Mutating a nanobody against a CHC2-type zinc finger protein

The target is a zinc finger CHC2-type domain-containing protein from Eubacteriales, possibly a single domain of it. The site of interest spans helices, strands and loops, and offers a mix of nonpolar, polar and charged side chains.

Target sequence: MKVINAAVIDKIKEFNNIEDVIGENIKLEKKGASYTGLCPFHKEKTPSFHVNSKDGYYKCFGCGEAGDVITFIEKYKNYSFQEAVEYLADRANITLQEASVKKKLKMIS

The binder is a 126-residue nanobody with three binding loops, CDR1, CDR2 and CDR3. Its starting sequence is: QVQLVESGGGLVQAGDSLRLSCAASGRTSKIYASAWFRQAPGKEREFVAAISVIFGSTYYADSVRGRFTISKDNAKNTVNLRMNSLKSEDTAIYYCAASYYLRAGGPLEEEQVSYWGQGTQVTVSS

Residues are numbered sequentially along each chain, not by an antibody scheme. Each mutant is made from the best design so far, called the parent, and compared with it. All structures and changes in binding are computational predictions, and none has been checked by experiment.

Can you tell whether Y32F improves or worsens binding? It is predicted to improve it, and the mutant becomes the parent. The starting design cannot be placed reliably on the target, so there are no earlier contacts to compare. Without the tyrosine hydroxyl, Phe32 in CDR1 only grazes the target's Lys13, which is too little to explain the gain.

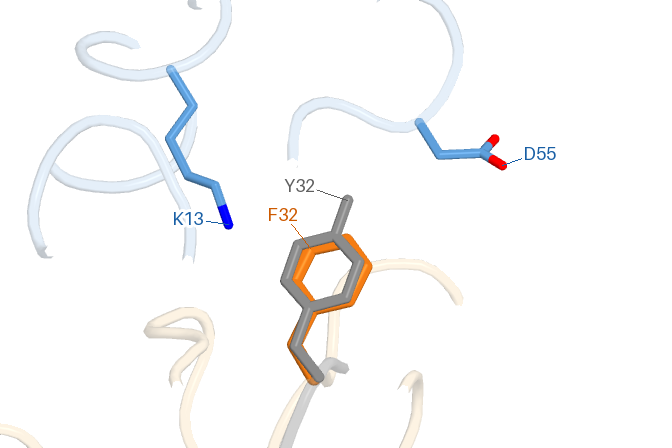
Y32F near target Lys13 and Asp55, with the old side chain in gray, the new one in orange and target residues in blue. These views use one predicted model apiece and draw its polar contacts as dashes; a bond that most other predictions lack is treated as absent in the text.

How does S114L change binding? It erodes predicted binding, so Ser114 stays. This small CDR3 residue rests against the target's Ala6, while leucine reaches both Ala6 and Asn5. The wider contact brings no benefit, perhaps because a bulky nonpolar group fits this spot less comfortably than a small polar one.

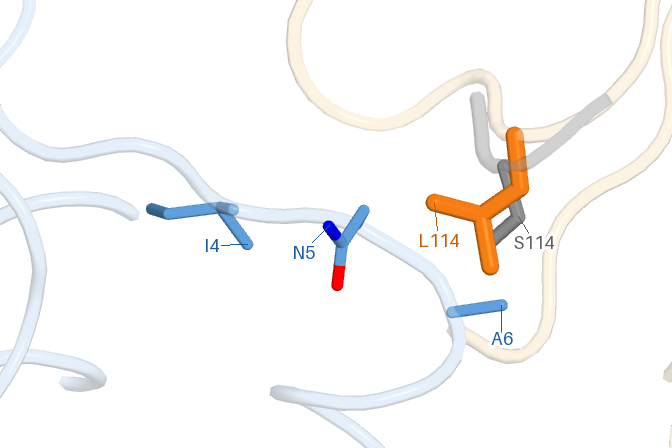
S114L beside target Ile4, Asn5 and Ala6.

If we swap in A33T, does the binder hold onto the target any differently? Yes, it is expected to hold on better, and the mutation is kept. Neither alanine nor threonine at this CDR1 position makes lasting contact with the target. The branched threonine might influence the shape of the loop, but the contacts offer no explanation.

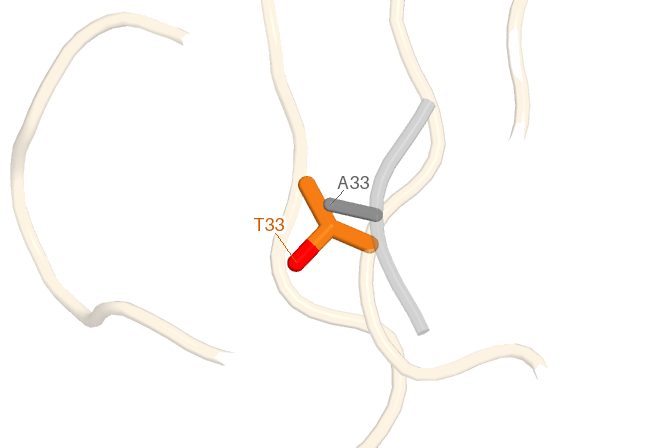
A33T, with no target residue near enough to be shown.

Does Y101F undermine what the parent already does well? Yes, modelled binding weakens, and tyrosine is retained. Tyr101 in CDR3 lies against the target's Ile70, Glu74 and Phe81 and forms a hydrogen bond with Glu74. Phenylalanine keeps Ile70 and Phe81 but exchanges Glu74 for Asp68 and Thr71. An aromatic ring here may need the hydroxyl to position it on this partly polar helical surface.

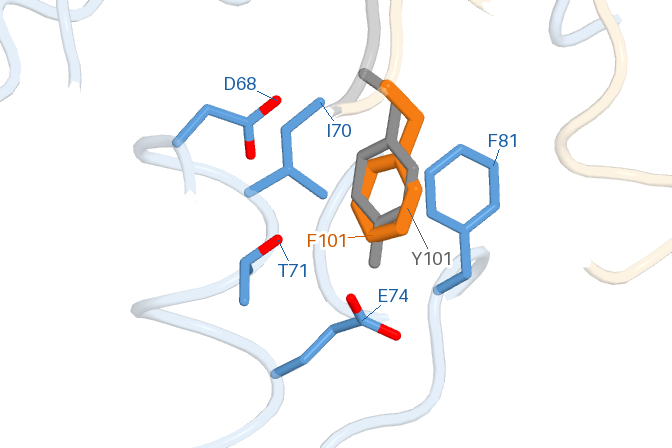
Y101F among target Asp68, Ile70, Thr71, Glu74 and Phe81.

In terms of binding, is F55H an improvement or a regression? It is a predicted regression, and the parent stands. Phe55 in CDR2 covers the target's Tyr57, Lys59 and Ala66, whereas the smaller, more polar histidine meets only Ala66. Elsewhere, binder Phe32 gains contact with target Asp68, but binder Leu102 loses target Tyr57 and its backbone-to-backbone hydrogen bond with Asp68. Poorer coverage of the strands may thus loosen CDR3 as well.

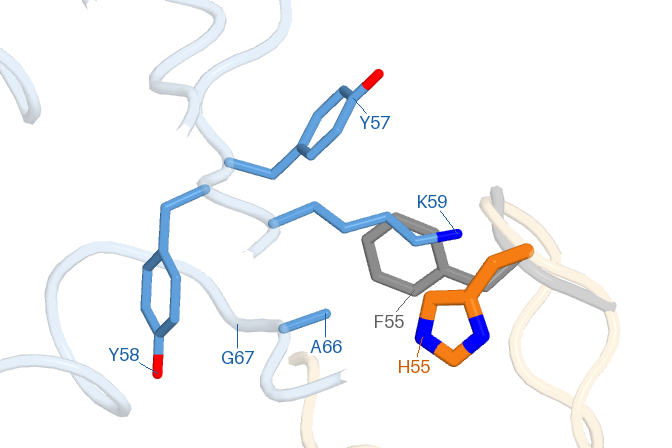
F55H facing target Tyr57, Lys59, Ala66 and their neighbors.

Suppose you are considering ordering the L102Y mutant: does it bind better or worse than the parent? Better, according to the prediction, and it becomes the new parent. Leu102 in CDR3 touches the target's Tyr57, Gly67 and Asp68. Tyrosine lies over Ala66 and Gly67 and preserves the backbone hydrogen bonds to target Asp68 and Thr71. Binder Phe32 also picks up Asp68, while binder Phe55 gives up Ala66. A flat ring plausibly suits the shallow surface that alanine and glycine provide.

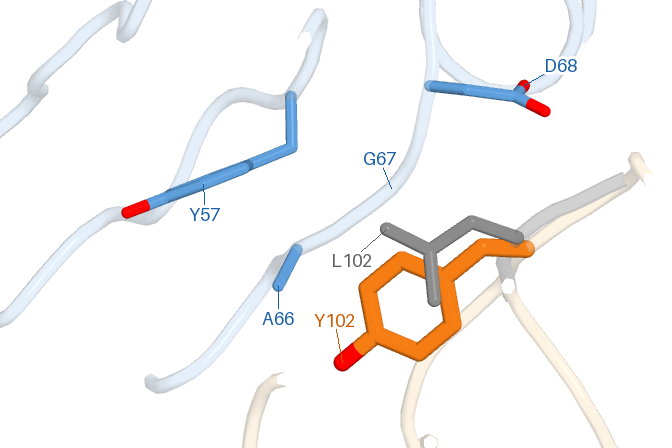
L102Y with target Tyr57, Ala66, Gly67 and Asp68.

Does Y115H improve or worsen binding? It worsens predicted binding greatly and is discarded. Tyr115 in CDR3 sits against the target's Ala6, which histidine scarcely reaches. Although binder Phe55 regains target Ala66, other CDR3 residues lose ground: Tyr101 loses its hydrogen bond to target Thr71, Arg103 its contact with that residue, and Tyr102 its backbone pairing with target Asp68. The larger ring may help keep the whole loop seated.

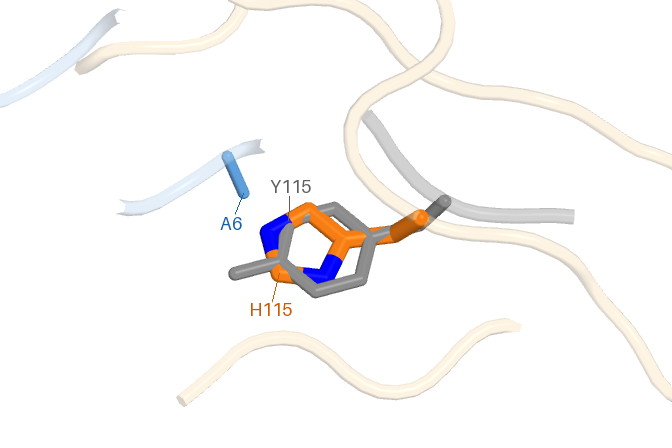
Y115H next to target Ala6.

What does Q112V do to binding? It sharply erodes computed binding, so glutamine stays. Gln112 in CDR3 leans on the target's Phe81, while the shorter, branched valine meets Ile9 instead. Binder Phe55 recovers target Ala66, but binder Lys30 no longer rests against target Asp10, and binder Tyr100 comes away from target Ala6 and Ile9. This suggests a shifted pose that engages the target's first helix less well.

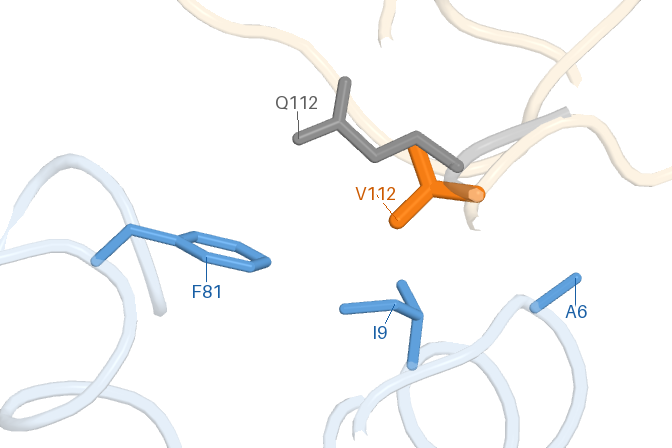
Q112V near target Ala6, Ile9 and Phe81, with the old binder superimposed on the new pose.

If F32Y restores the original tyrosine, does the binder hold on any differently? Yes, its predicted hold weakens, and Phe32 remains. Phenylalanine contacts the target's Asp68, whereas tyrosine forms a hydrogen bond to the backbone of target Asp55, and binder Tyr102 takes up contact with Asp68. The contacts do not show why this is worse, but a new hydrogen bond evidently does not guarantee a gain.

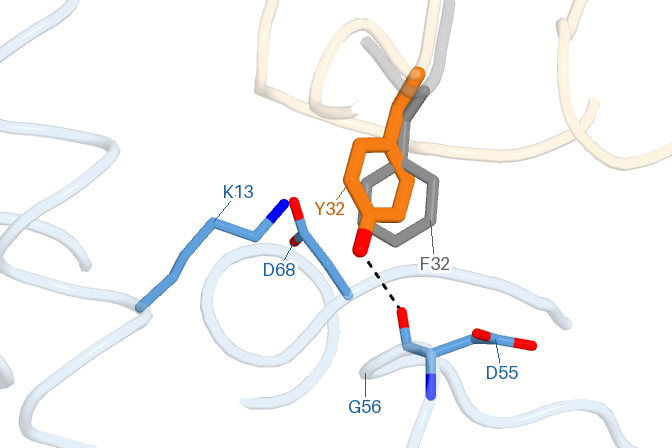
F32Y amid target Lys13, Asp55, Gly56 and Asp68.

Does K30H undermine the parent's grip or build on it? It severely undermines the modelled grip and is not kept. Lys30 in CDR1 lies against the target's Asp10 and forms a salt bridge with it. Histidine, shorter and mostly uncharged, only brushes that residue. Binder Tyr101 also loses packing against target Thr71, and binder Ser114 and Tyr115 leave target Ala6, so the charge pair probably anchors more than its own loop.

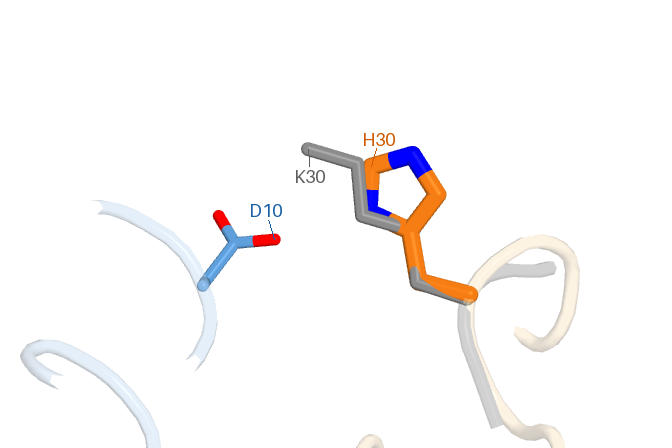
K30H opposite target Asp10.

Is F32Q an improvement or a regression over the parent? Neither; its predicted binding is on par, and the parent is unchanged. Phenylalanine's contact with the target's Asp68 gives way to glancing contacts between glutamine and target Lys13 and Asp55. An aromatic ring therefore seems dispensable here.

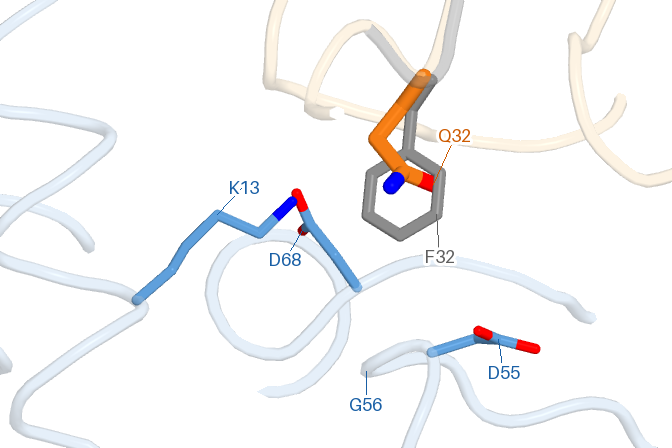
F32Q with target Lys13, Asp55, Gly56 and Asp68.

If you ordered the Y101W mutant, should you expect better or worse binding? Far worse binding is predicted, so Tyr101 stays. In this parent it nestles among the target's Ile70, Thr71, Glu74 and Phe81, with hydrogen bonds to Thr71 and Glu74. With tryptophan, no dependable arrangement of the complex emerges. The double ring may be too large for the space, though there are no reliable contacts to confirm this.

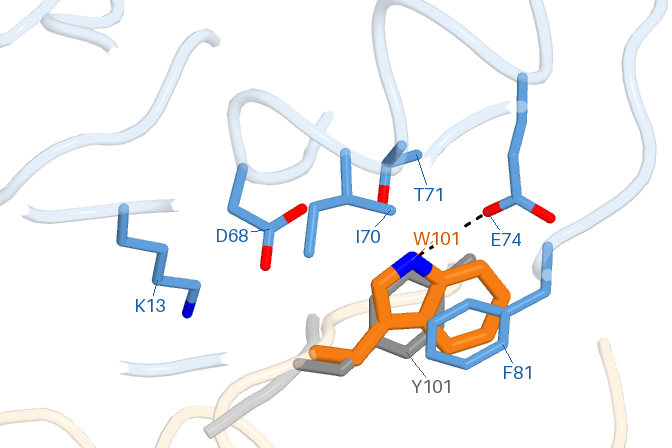
Y101W near target residues including Ile70, Thr71, Glu74 and Phe81.

Can you say whether Y102W improves or worsens binding? It worsens computed binding by a wide margin, and tyrosine is retained. Tryptophan keeps the contacts with the target's Ala66 and Gly67 and the backbone hydrogen bond to Thr71, and even adds target Tyr57. However, the hydrogen bonds to target Asp68 disappear. The extra bulk probably pulls the binder's backbone out of alignment, a cost that added surface does not repay.

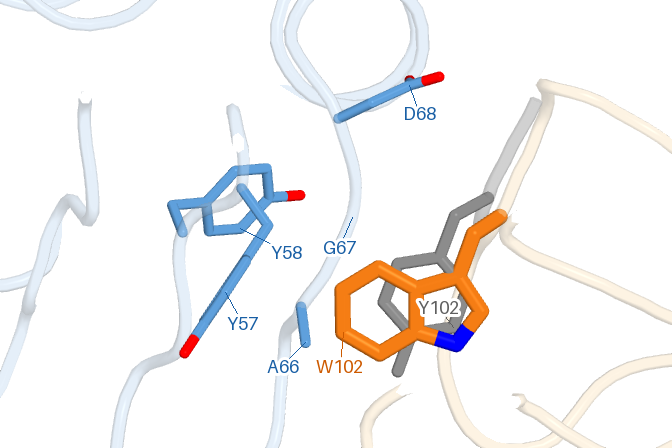
Y102W alongside target Tyr57, Tyr58, Ala66, Gly67 and Asp68.

What effect does F32S have on binding? It leaves predicted binding about as it is and is not adopted. Serine trades the ring's contact with the target's Asp68 for a hydrogen bond to target Lys13, while binder Tyr102 gains target Tyr57. These exchanges may cancel out, and again the position tolerates a polar side chain.

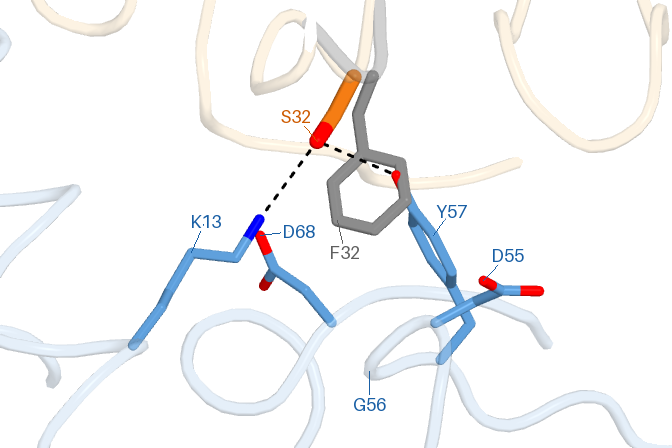
F32S near target Lys13, Asp55, Tyr57 and Asp68.

With F55W swapped in, does the binder's hold change? Yes, it is expected to loosen, so Phe55 stays. Tryptophan retains the target's Tyr57 and Lys59 and extends to Phe61. Binder Tyr102 gains target Tyr57 and Asp68, while binder Phe32 loses Asp68. The contacts do not clearly account for the decline, but since histidine also fares worse, phenylalanine may offer the better balance of size and nonpolar character.

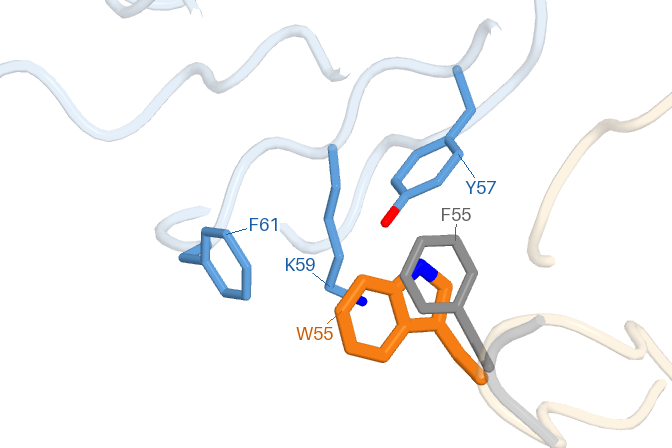
F55W against target Tyr57, Lys59 and Phe61.

Does Y100L undermine what the parent does well? No, it builds on it, with stronger predicted binding, and is carried forward. Like tyrosine, Leu100 in CDR3 fits against the target's Ala6, Ile9 and Asp10, and its backbone forms a hydrogen bond to target Lys13. Elsewhere, binder Phe32 gains target Tyr57. A compact aliphatic side chain may suit this helix face better, although the unchanged partners leave the cause uncertain.

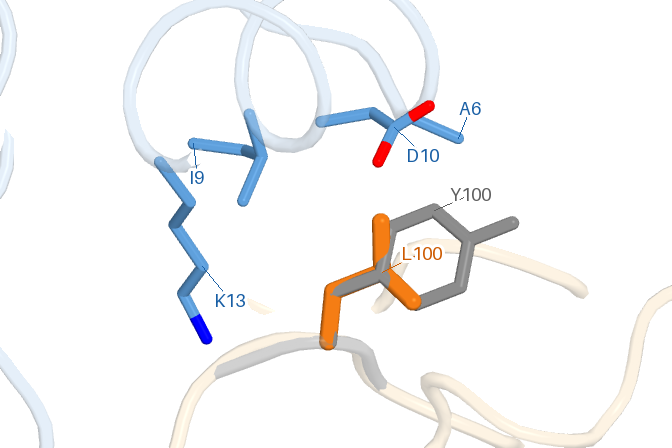
Y100L beside target Ala6, Ile9, Asp10 and Lys13.

For binding, is F32R an improvement or a regression? It is a predicted improvement, and the mutant becomes the parent. Phe32 touches the target's Tyr57, a contact that passes to binder Tyr102 as arginine forms a hydrogen bond to the backbone of target Asp55. Arginine also comes close to the like charge of target Lys13. Since tyrosine bonds to the same backbone and fares worse in an earlier parent, that bond alone is no explanation. Attraction to the target's nearby aspartates might outweigh the repulsion.

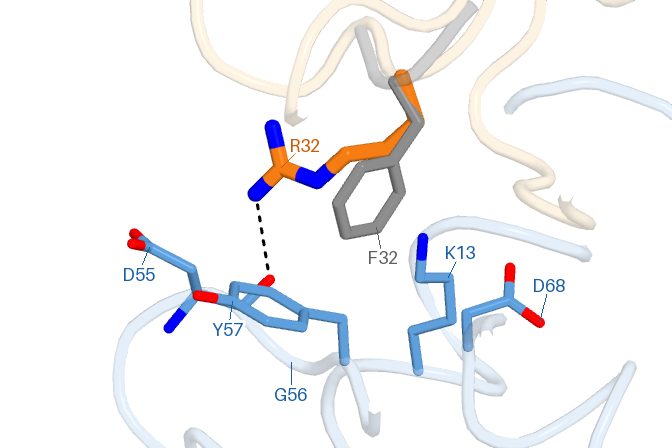
F32R among target Lys13, Asp55, Tyr57 and Asp68.

Before ordering the Y101I mutant, would you expect it to bind better or worse than the parent? Neither; predicted binding is about the same, and Tyr101 is kept. Isoleucine gives up the target's Ile70, Thr71 and Glu74, hydrogen bonds included, but holds Phe81 and reaches Ile9. A different nonpolar fit may compensate, so tyrosine's hydrogen bonds appear replaceable, at least in this parent.

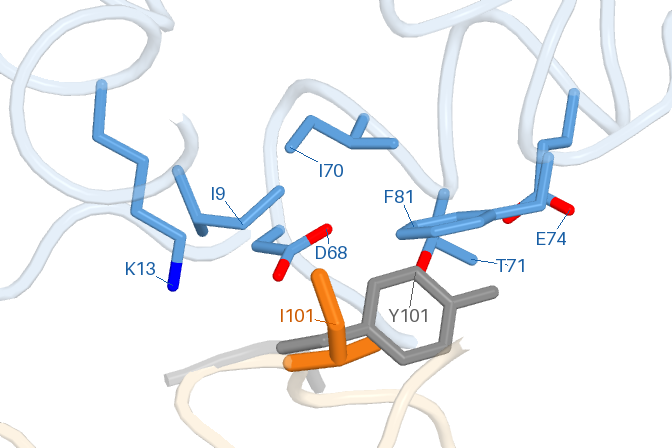
Y101I with target Ile9, Ile70, Thr71, Glu74, Phe81 and nearby residues.

The best design overall carries Y32R (by way of phenylalanine), A33T, Y100L and L102Y. It is predicted to bind far better than the starting design, and its interface is modelled with confidence.

Final sequence: QVQLVESGGGLVQAGDSLRLSCAASGRTSKIRTSAWFRQAPGKEREFVAAISVIFGSTYYADSVRGRFTISKDNAKNTVNLRMNSLKSEDTAIYYCAASLYYRAGGPLEEEQVSYWGQGTQVTVSS

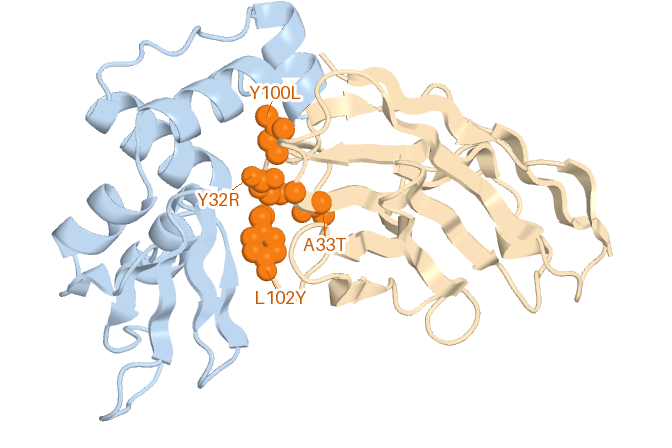
The final complex, with the target in pale blue, the binder in pale orange and side chains that differ from the start as orange spheres.

The predictions favor a binder whose CDR3 bridges the target's helices and strands. Leucine is preferred to tyrosine at binder position 100, against target Ala6, Ile9 and Asp10. Position 101 accepts tyrosine or isoleucine beside target Phe81. Position 102 does best with tyrosine over target Ala66 and Gly67, its backbone paired with that of Asp68. Further along the binder, Gln112 is favored against target Phe81, and Ser114 and Tyr115 against target Ala6.

In the binder's other loops, the predictions favor Lys30 for its salt bridge to target Asp10, and Phe55 over target Tyr57 and Lys59, with binder Ile54 also meeting Tyr57. Position 32 tolerates varied side chains and does best with arginine, while Thr33 helps without steady contact.

The predictions argue against tryptophan at binder positions 55, 101 and 102, histidine at 30, 55 and 115, tyrosine at 32, phenylalanine at 101, valine at 112 and leucine at 114. Extra bulk that reaches more of this target is no sure gain, and the predictions favor side chains that fit while leaving the Asp10 salt bridge and the Asp68 backbone pairing intact.